# Tuning an antibody Fv against a Pseudomonas DUF6088 protein

The target is a DUF6088 family protein from Pseudomonas, possibly a single domain of it. All structures and binding effects here are model predictions, not experimental findings.

Target: MKTLPQTILEQSRQLPEGGMLAARDFLHLGSRAAVDQAFSRLAKAGLLIRVLRGLYVAPVTSRFGTRAPAVEKVVQALAQKTQDVITDSGARAANGLG

Starting Fv: VH: QVQLVQSGAEVKKPGASVKVSCKASGYTFTIYDISWVRQAPGQGLEWMGVIDPGGYTDYAQKLQGRVTMTTDTSTSTAYMELRSLRSDDTAVYYCARTILARFIVWGQGTTVTVSS VL: DIQMTQSPSSLSASVGDRVTITCRASEDIFVALSWYQQKPGKAPKLLIYAISVRETGVPSRFSGSGSGTDFTLTISSLQPEDFATYYCQQDSTYETFGQGTKLEIK

Folding the sequences together gives this model.
């Protein structure tokens, strides 16, 4: 049985450099408070890096050690994540407005 | 049109409470977070807190214990209540729709004046 | 708390000038930096997020740059409608705004 932090970490390892984990995407696994705490503990342990409220990236591990993802990759991923949310909202808003 | 329309100006005495409403229209209310930001006269912007569609709140540390943010999804309306008002709470209060911490749609602002 | 310090507090410039506004965070905020424009009596308007990404509809004369703790907003050719106050904002830990930079056009 996987714990909430184990599930978050496993999903983080499937993402490309700069790929985002959103805390709100894990609410099927726990309360908002429990999910937020799990992400916070992983970030404090250095296993995730906080980008902004509720949004995290995994560090990059290489032969030179552990580092933050390249800023450009994080910016690209953040822009894509934002566009995905806007596109979904835009489709719903267009339908609701007629 | 996507709009956030706020309630009208308020004049309050110290110690009172104020509740500002923020009605969303033209958009699906349940997708976005609503943030509240205030601006004292001649001052910059101060973040007050955020409420998500599920009712989870996170408040600025300075305001913990004095602020309550709520939503009513049936009316697409967010509310911000500030209690135990002081003269330095005089400000314009904005609601803003946020996507990933970006404040993309703002209400027109509600002036709250606290005078003794 | 992360403090955001803008410089300068105000400036005057002519139409066509290139202006720069800087913003310094008290600690590393990675990519969580946005810029807002506010005209008198109006709500702020998002210009740039994630350091350098222009919001839809924002003219290309606005650009953002920087990293870590030091960030810059540049207006490459100032227009009359750019008279406003500009704020930087971080969202790495809570949300904190800079104190603002008032841009007056001669």
């Amino acid at each position: 049985m996987k714990t909430l932090p184990q599930t978050i970490l496993e999903q983080s390892r499937q993402l490309p450099e700069g790929g985002m984990l959103a805390a709100r995407d894990f609410l099927h696994l726990g309360s908002r408070a429990a999910v937020d705490q799990a992400f916070s503990r992983l970030a404090k342990a250095g296993l995730l890096i906080r980008v902004l409220r509720g949004l995290y990236v995994a560090p990059v591990t290489s032969r030179f050690g552990t580092r933050a993802p390249a800023v450009e990759k994080v910016v690209q991923a953040l822009a894509q994540k934002t566009q995905d949310v806007i596109t979904d909202s835009g489709a719903r808003a267009a339908n609701g407005l007629g | 049109q996507v709009q956030l329309v706020q309630s009208g100006a308020e004049v309050k005495k110290p110690g009172a409470s104020v509740k500002v409403s923020c009605k969303a229209s033209g958009y699906t209310f349940t997708i976005y977070d609503i943030s509240w930001v205030r601006q004292a006269p001649g001052q910059g912007l101060e973040w007050m807190g955020v409420i998500d569609p599920g009712g989870y709140t996170d408040y600025a540390q300075k305001l913990q214990g004095r602020v309550t943010m709520t939503t009513d999804t049936s009316t697409s309306t967010a509310y911000m209540e500030l209690r135990s008002l002081r003269s330095d709470d005089t400000a314009v209060y904005y609601c803003a729709r946020t996507i990933l911490a970006r404040f993309i749609v703002w209400g027109q602002g509600t002036t709250v004046t606290v005078s003794s | 708390d992360i403090q955001m310090t803008q410089s300068p507090s105000s400036l005057s410039a002519s139409v066509g000038d290139r202006v720069t506004i800087t913003c310094r965070a008290s600690e590393d905020i990675f990519v969580a930096l946005s810029w807002y424009q506010q005209k008198p009596g109006k709500a702020p308007k998002l210009l740039i997020y994630a350091i350098s990404v222009r919001e839809t509809g924002v003219p290309s004369r606005f650009s953002g740059s920087g990293s870590g703790t030091d960030f810059t907003l540049t207006i490459s050719s100032l227009q009359p409608e750019d008279f406003a106050t500009y704020y930087c904002q971080q969202d790495s830990t809570y949300e904190t705004f800079g104190q603002g930079t008032k841009l007056e056009i001669k």

HC and LC mark the antibody's heavy and light chains, each numbered sequentially; residues without a chain label belong to the target.

At the start, HC CDR-H3 lies against L52 and the helical residues K81, T82, V85 and I86, while CDR-H1 reaches S89 and R92. LC CDR-L1 covers a nonpolar patch including V51, V71, V74 and V75. HC D52 forms a salt bridge with R32, and HC D58 and LC E95 both pair with R53. Each step modifies the reference, the best design so far.

## 1. HC D33->T + HC L100->R

These changes are predicted to diminish binding. In CDR-H3, HC L100 rests against K81 and T82; arginine keeps the K81 contact but brings positive charge close to R24 and K81. HC T33 gives up the aspartate's faint touch on R24, and HC Y32 loses S89. Charge repulsion is a plausible cause, though the changes are not separated.

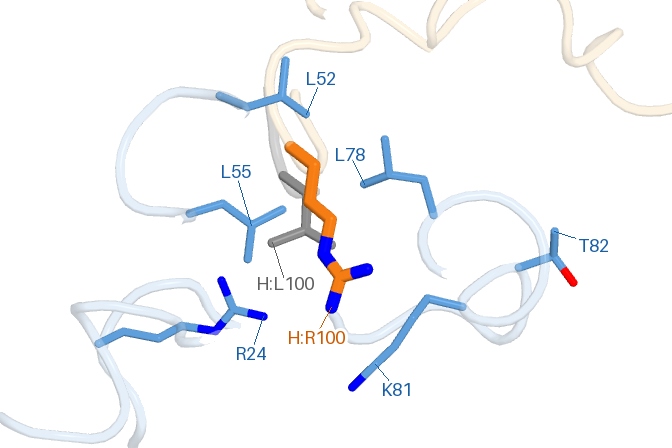
HC L100->R near R24, K81 and T82, with the old side chain gray, the new one orange and target residues blue. Each close-up shows one of several predicted models, with close polar atoms joined by dashes; the description keeps to bonds found in a majority of the models.

## 2. HC I99->L + HC R102->I

Computed binding stays about level. HC L99 covers V85 and I86 just as isoleucine does. HC I102 trades the arginine's hydrogen bond to T82 for a nonpolar contact with L52, which HC A101 loses. These CDR-H3 exchanges may roughly cancel.

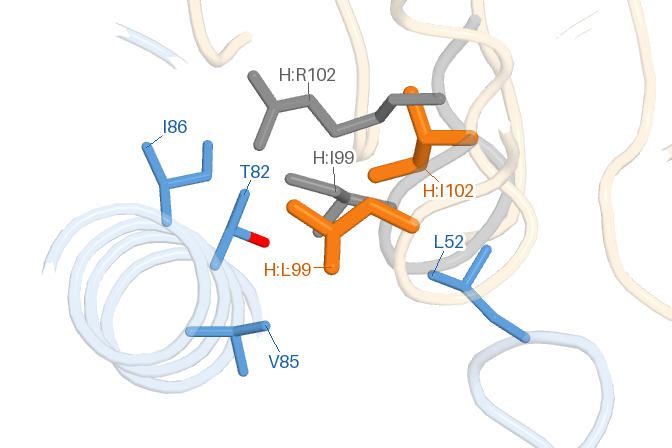
HC I99->L and HC R102->I with L52, T82, V85 and I86.

## 3. LC V31->I

The predicted effect is neutral. The longer CDR-L1 side chain keeps V71 and V74 and exchanges V75 for V51, while HC I99 loses V85. The valine-rich patch seems to accommodate either branched residue.

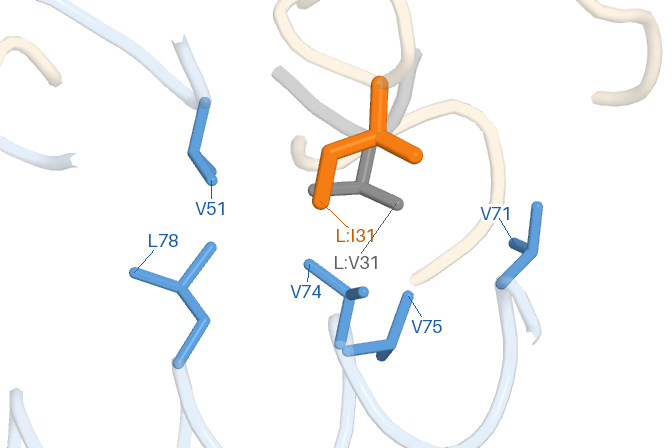
LC V31->I among V51, V71, V74 and V75.

## 4. LC I51->V

No clear gain or loss is predicted. LC I51 in CDR-L2 only grazes V71, and the shorter valine has no lasting target contact. There is probably little to lose at this peripheral position.

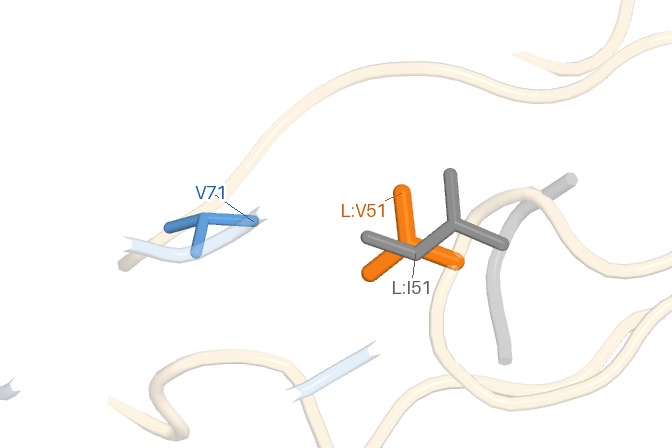
LC I51->V beside V71.

## 5. HC G26->D

Computed binding hardly moves. The CDR-H1 glycine brushes A93 and L97, and aspartate finds no stable partner. HC Y32 loses S89 here too, so that loss alone need not bring a predicted penalty.

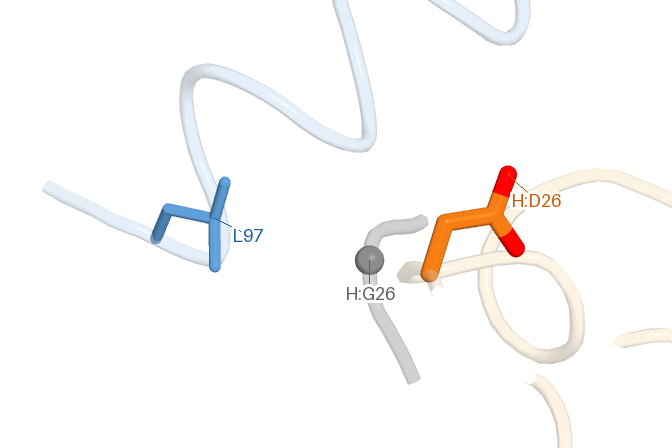
HC G26->D near L97.

## 6. HC V50->W

This variant is expected to bind about as well as the reference. Tryptophan lies against R53, as the CDR-H2 valine does. HC L100 gains L55 and LC D91 gains a hydrogen bond to the R53 backbone, but the HC D58 salt bridge to R53 disappears. The ring seems to rearrange contacts without net benefit.

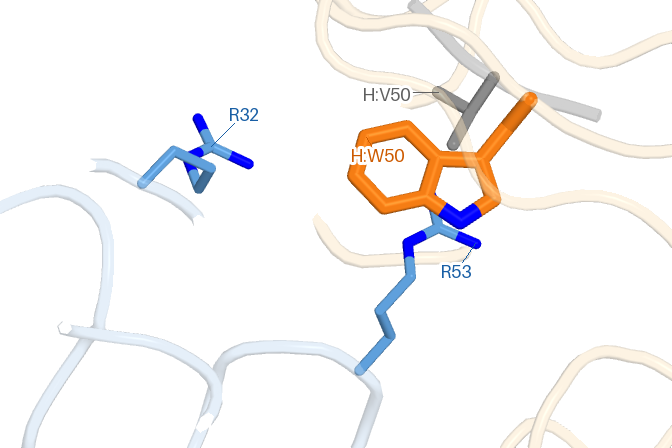
HC V50->W with R32 and R53.

## 7. HC G26->M + HC L100->V

The pair leaves predicted binding essentially unchanged. HC M26 makes no persistent contact, and HC V100 keeps T82 while losing K81. A smaller uncharged residue thus appears tolerable at position 100. The reference remains the starting design.

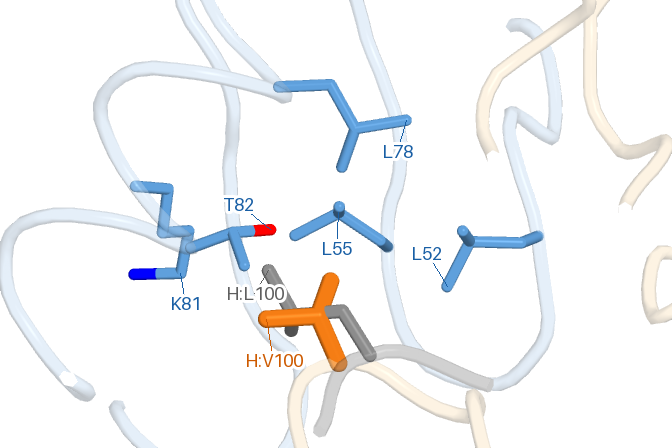
HC L100->V with L52, L55, L78, K81 and T82.

## 8. HC L100->F + LC S92->K

Together these changes are predicted to boost binding. Where leucine meets K81 and T82, HC F100 also reaches R24, L52, L55, L78 and V85, spanning strand and helix. LC K92 in CDR-L3 keeps serine's backbone hydrogen bond to R50.

A broad ring suits a hollow lined by aliphatic residues and the carbon stems of basic side chains. That makes phenylalanine the likelier contributor, although neither change is tested alone. Both enter the reference.

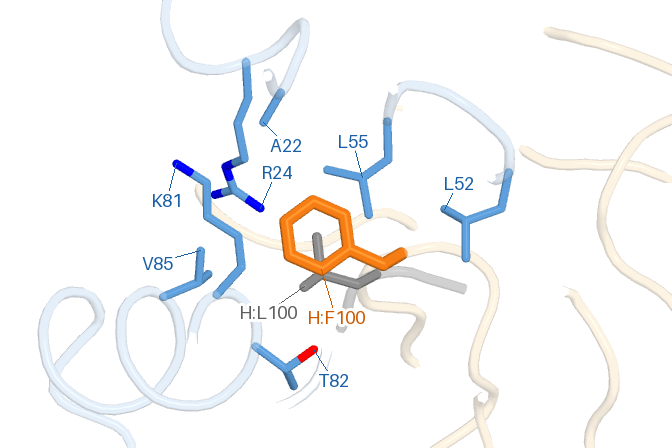
HC L100->F among R24, L52, L55, K81, T82 and V85.

## 9. LC S52->L

The predicted effect is negligible. The CDR-L2 serine skims V75, and leucine only skims V71 and V75. Neighboring contacts shuffle, with LC V53 gaining V75 as LC V31 loses it. The added hydrocarbon probably sits too far out to be buried.

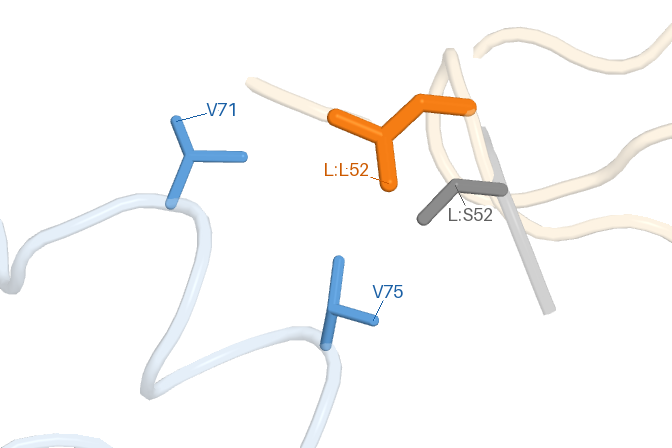
LC S52->L near V71 and V75.

## 10. HC I31->Y + HC F100->E

Computed binding goes down. HC E100 forms a salt bridge with R24 and keeps L52 and L55, but gives up the ring's contacts with L78, K81, T82 and V85. HC Y31 in CDR-H1 retains its backbone hydrogen bond to R24 and shifts from S89 to L97. An ion pair may be poor compensation for lost nonpolar coverage, though either change could contribute.

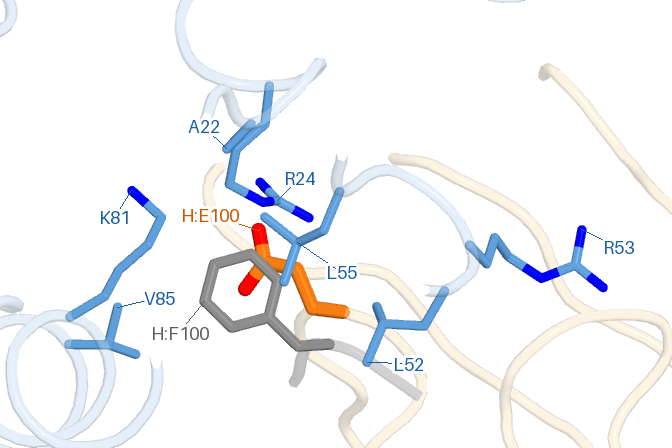
HC F100->E with R24, L52, L55, K81 and V85.

## 11. HC Y56->W

This single change gives a predicted gain. In the reference, the CDR-H2 tyrosine contacts R32 and A33; tryptophan contacts R32 and R53. Its larger aromatic face plausibly suits arginines, which can lie flat against a ring. More distant contacts may also matter: HC I31 gains R92, HC Y32 gains V85 and HC I99 gains T82. HC W56 is carried forward.

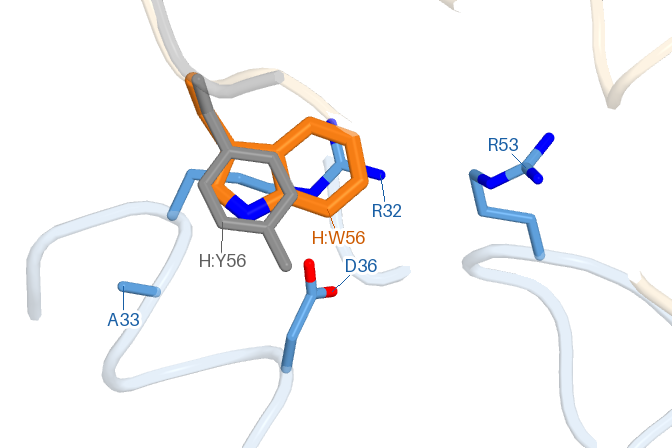
HC Y56->W with R32, A33, D36 and R53.

## 12. HC I99->H

The histidine variant is expected to be a weaker binder. It touches T82 and V85 just as isoleucine does, so its partners alone do not explain the result. HC I31 and HC Y32 lose their packing against S89, while HC D33 gains a salt bridge to R24. Since leucine appears tolerated in step 2, a polar ring may fit this helix face less well than an aliphatic side chain.

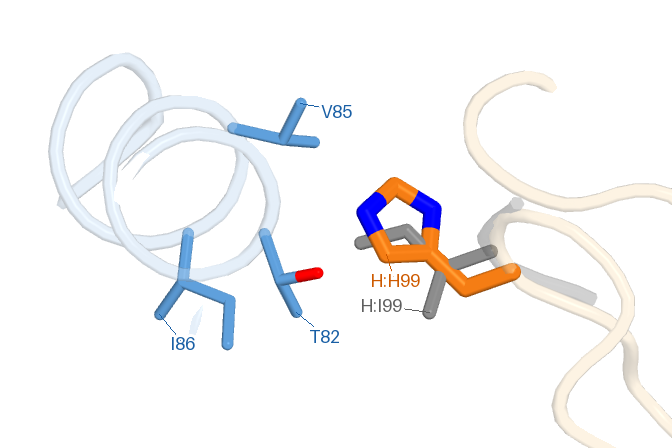
HC I99->H against T82, V85 and I86.

## 13. HC V50->Y + LC D91->I

The predicted effect is negative. HC Y50 keeps the R53 contact and adds a hydrogen bond to R32. In CDR-L3, LC I91 settles against L52, where aspartate only grazes L52 and R53. Meanwhile CDR-H1 loses contacts with V85, S89 and R92. Those losses, or removing an acid near R53, may outweigh the local additions.

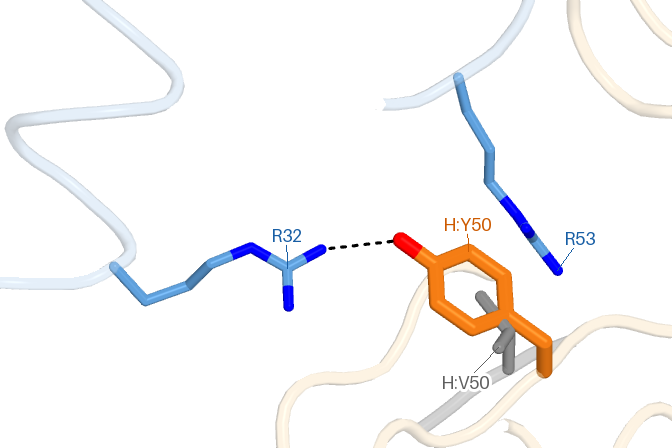
HC V50->Y with R32 and R53.

## 14. HC I31->Y + LC D91->S

Predicted binding holds roughly steady. HC Y31 keeps isoleucine's contacts, adds V85 and D88, and hydrogen-bonds to R92. LC S91 is as marginal as the aspartate, and HC W47 and HC W56 lose R53.

Tyrosine's tolerance here points toward HC F100->E as the liability in step 10. Likewise, losing the LC D91 charge seems insufficient by itself to explain step 13. Both inferences rest on paired changes.

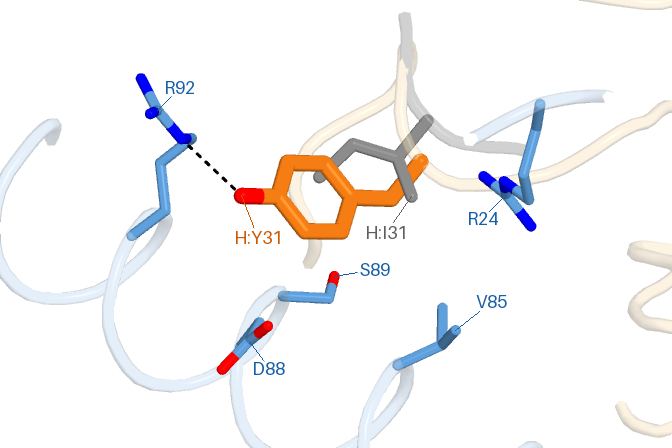
HC I31->Y with R24, V85, D88, S89 and R92.

## 15. HC V50->N + LC Y49->W

This combination yields a predicted loss. HC N50 still contacts R53, but puts a polar amide in place of a nonpolar group. The framework residue LC Y49 lies on A79 and T82, whereas tryptophan shifts to L78 and A79. CDR-H1 again loses contacts with V85, S89 and R92, suggesting a less favorable seating that cannot be assigned to either change.

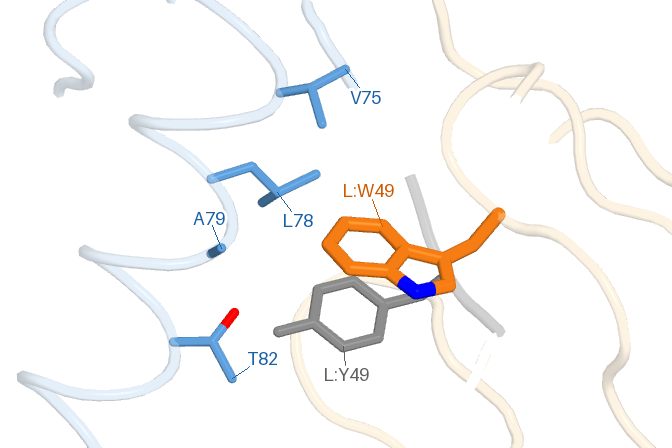
LC Y49->W along V75, L78, A79 and T82.

## 16. HC R102->Q + HC F103->M

Computed binding goes up. HC Q102 preserves arginine's hydrogen bond to T82, and neither phenylalanine nor methionine at HC 103 has a lasting target contact. HC I99 loses T82 and HC F100 loses L52, so the contacts do not explain the gain. Shedding positive charge near a basic surface could help, as could altered support for CDR-H3. Both changes are kept.

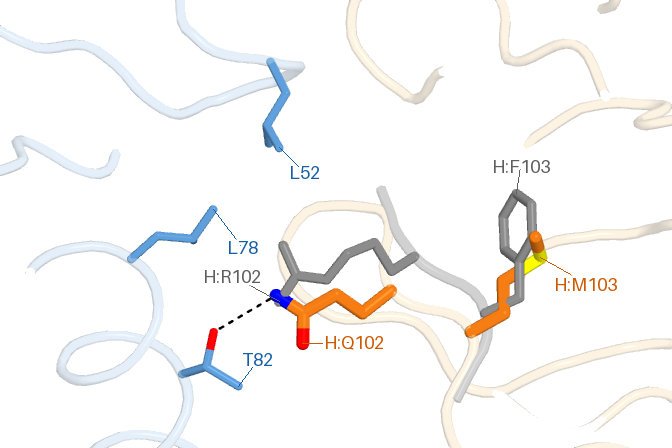
HC R102->Q and HC F103->M with L52, L78 and T82.

## The final design

The best design overall comes from step 16 and carries HC Y56->W + HC L100->F + HC R102->Q + HC F103->M + LC S92->K. It is expected to be a far stronger binder than the start, and its interface is modelled with confidence.

Final Fv: VH: QVQLVQSGAEVKKPGASVKVSCKASGYTFTIYDISWVRQAPGQGLEWMGVIDPGGWTDYAQKLQGRVTMTTDTSTSTAYMELRSLRSDDTAVYYCARTIFAQMIVWGQGTTVTVSS VL: DIQMTQSPSSLSASVGDRVTITCRASEDIFVALSWYQQKPGKAPKLLIYAISVRETGVPSRFSGSGSGTDFTLTISSLQPEDFATYYCQQDKTYETFGQGTKLEIK

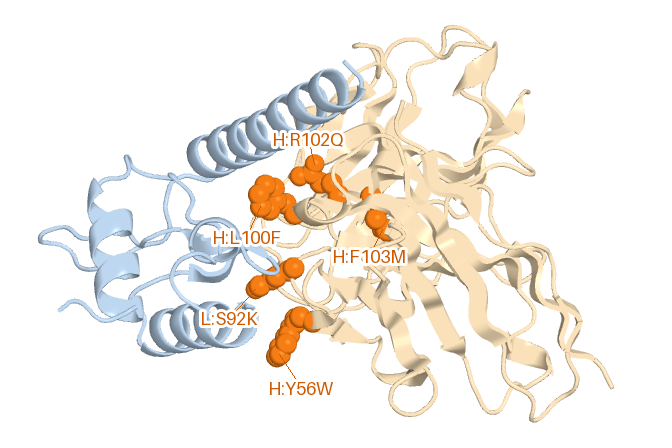
The final complex, with the target pale blue, the binder pale orange and side chains that differ from the start as orange spheres.

## What this target wants from a binder

The predictions favor a large nonpolar ring at HC 100, filling the hollow between A22, R24, L55 and the helical surface from L78 to V85. Variants with either charge there have weaker predicted binding. Beside it, the models favor an aliphatic residue at HC 99 against V85 and a neutral hydrogen-bonding side chain at HC 102 for T82, though the latter is favored only together with HC M103.

Near R32, tryptophan at HC 56 is the only predicted gain isolated to a single change. Its final contact is with A33, so stacking against arginine remains a tentative explanation. Acids at HC 52, HC 58 and LC 95 supply the salt bridges to R32 and R53. LC F30 and LC V31 cover the valine-rich patch, LC Y49 lies on A79 and T82, and HC I31 and HC Y32 hold the helix around S89.

The predictions argue against histidine at HC 99 and for caution with combinations that loosen CDR-H1. Replacing HC V50 brings no predicted benefit in any variant tried, nor do changes at the peripheral positions HC 26, LC 51 and LC 52.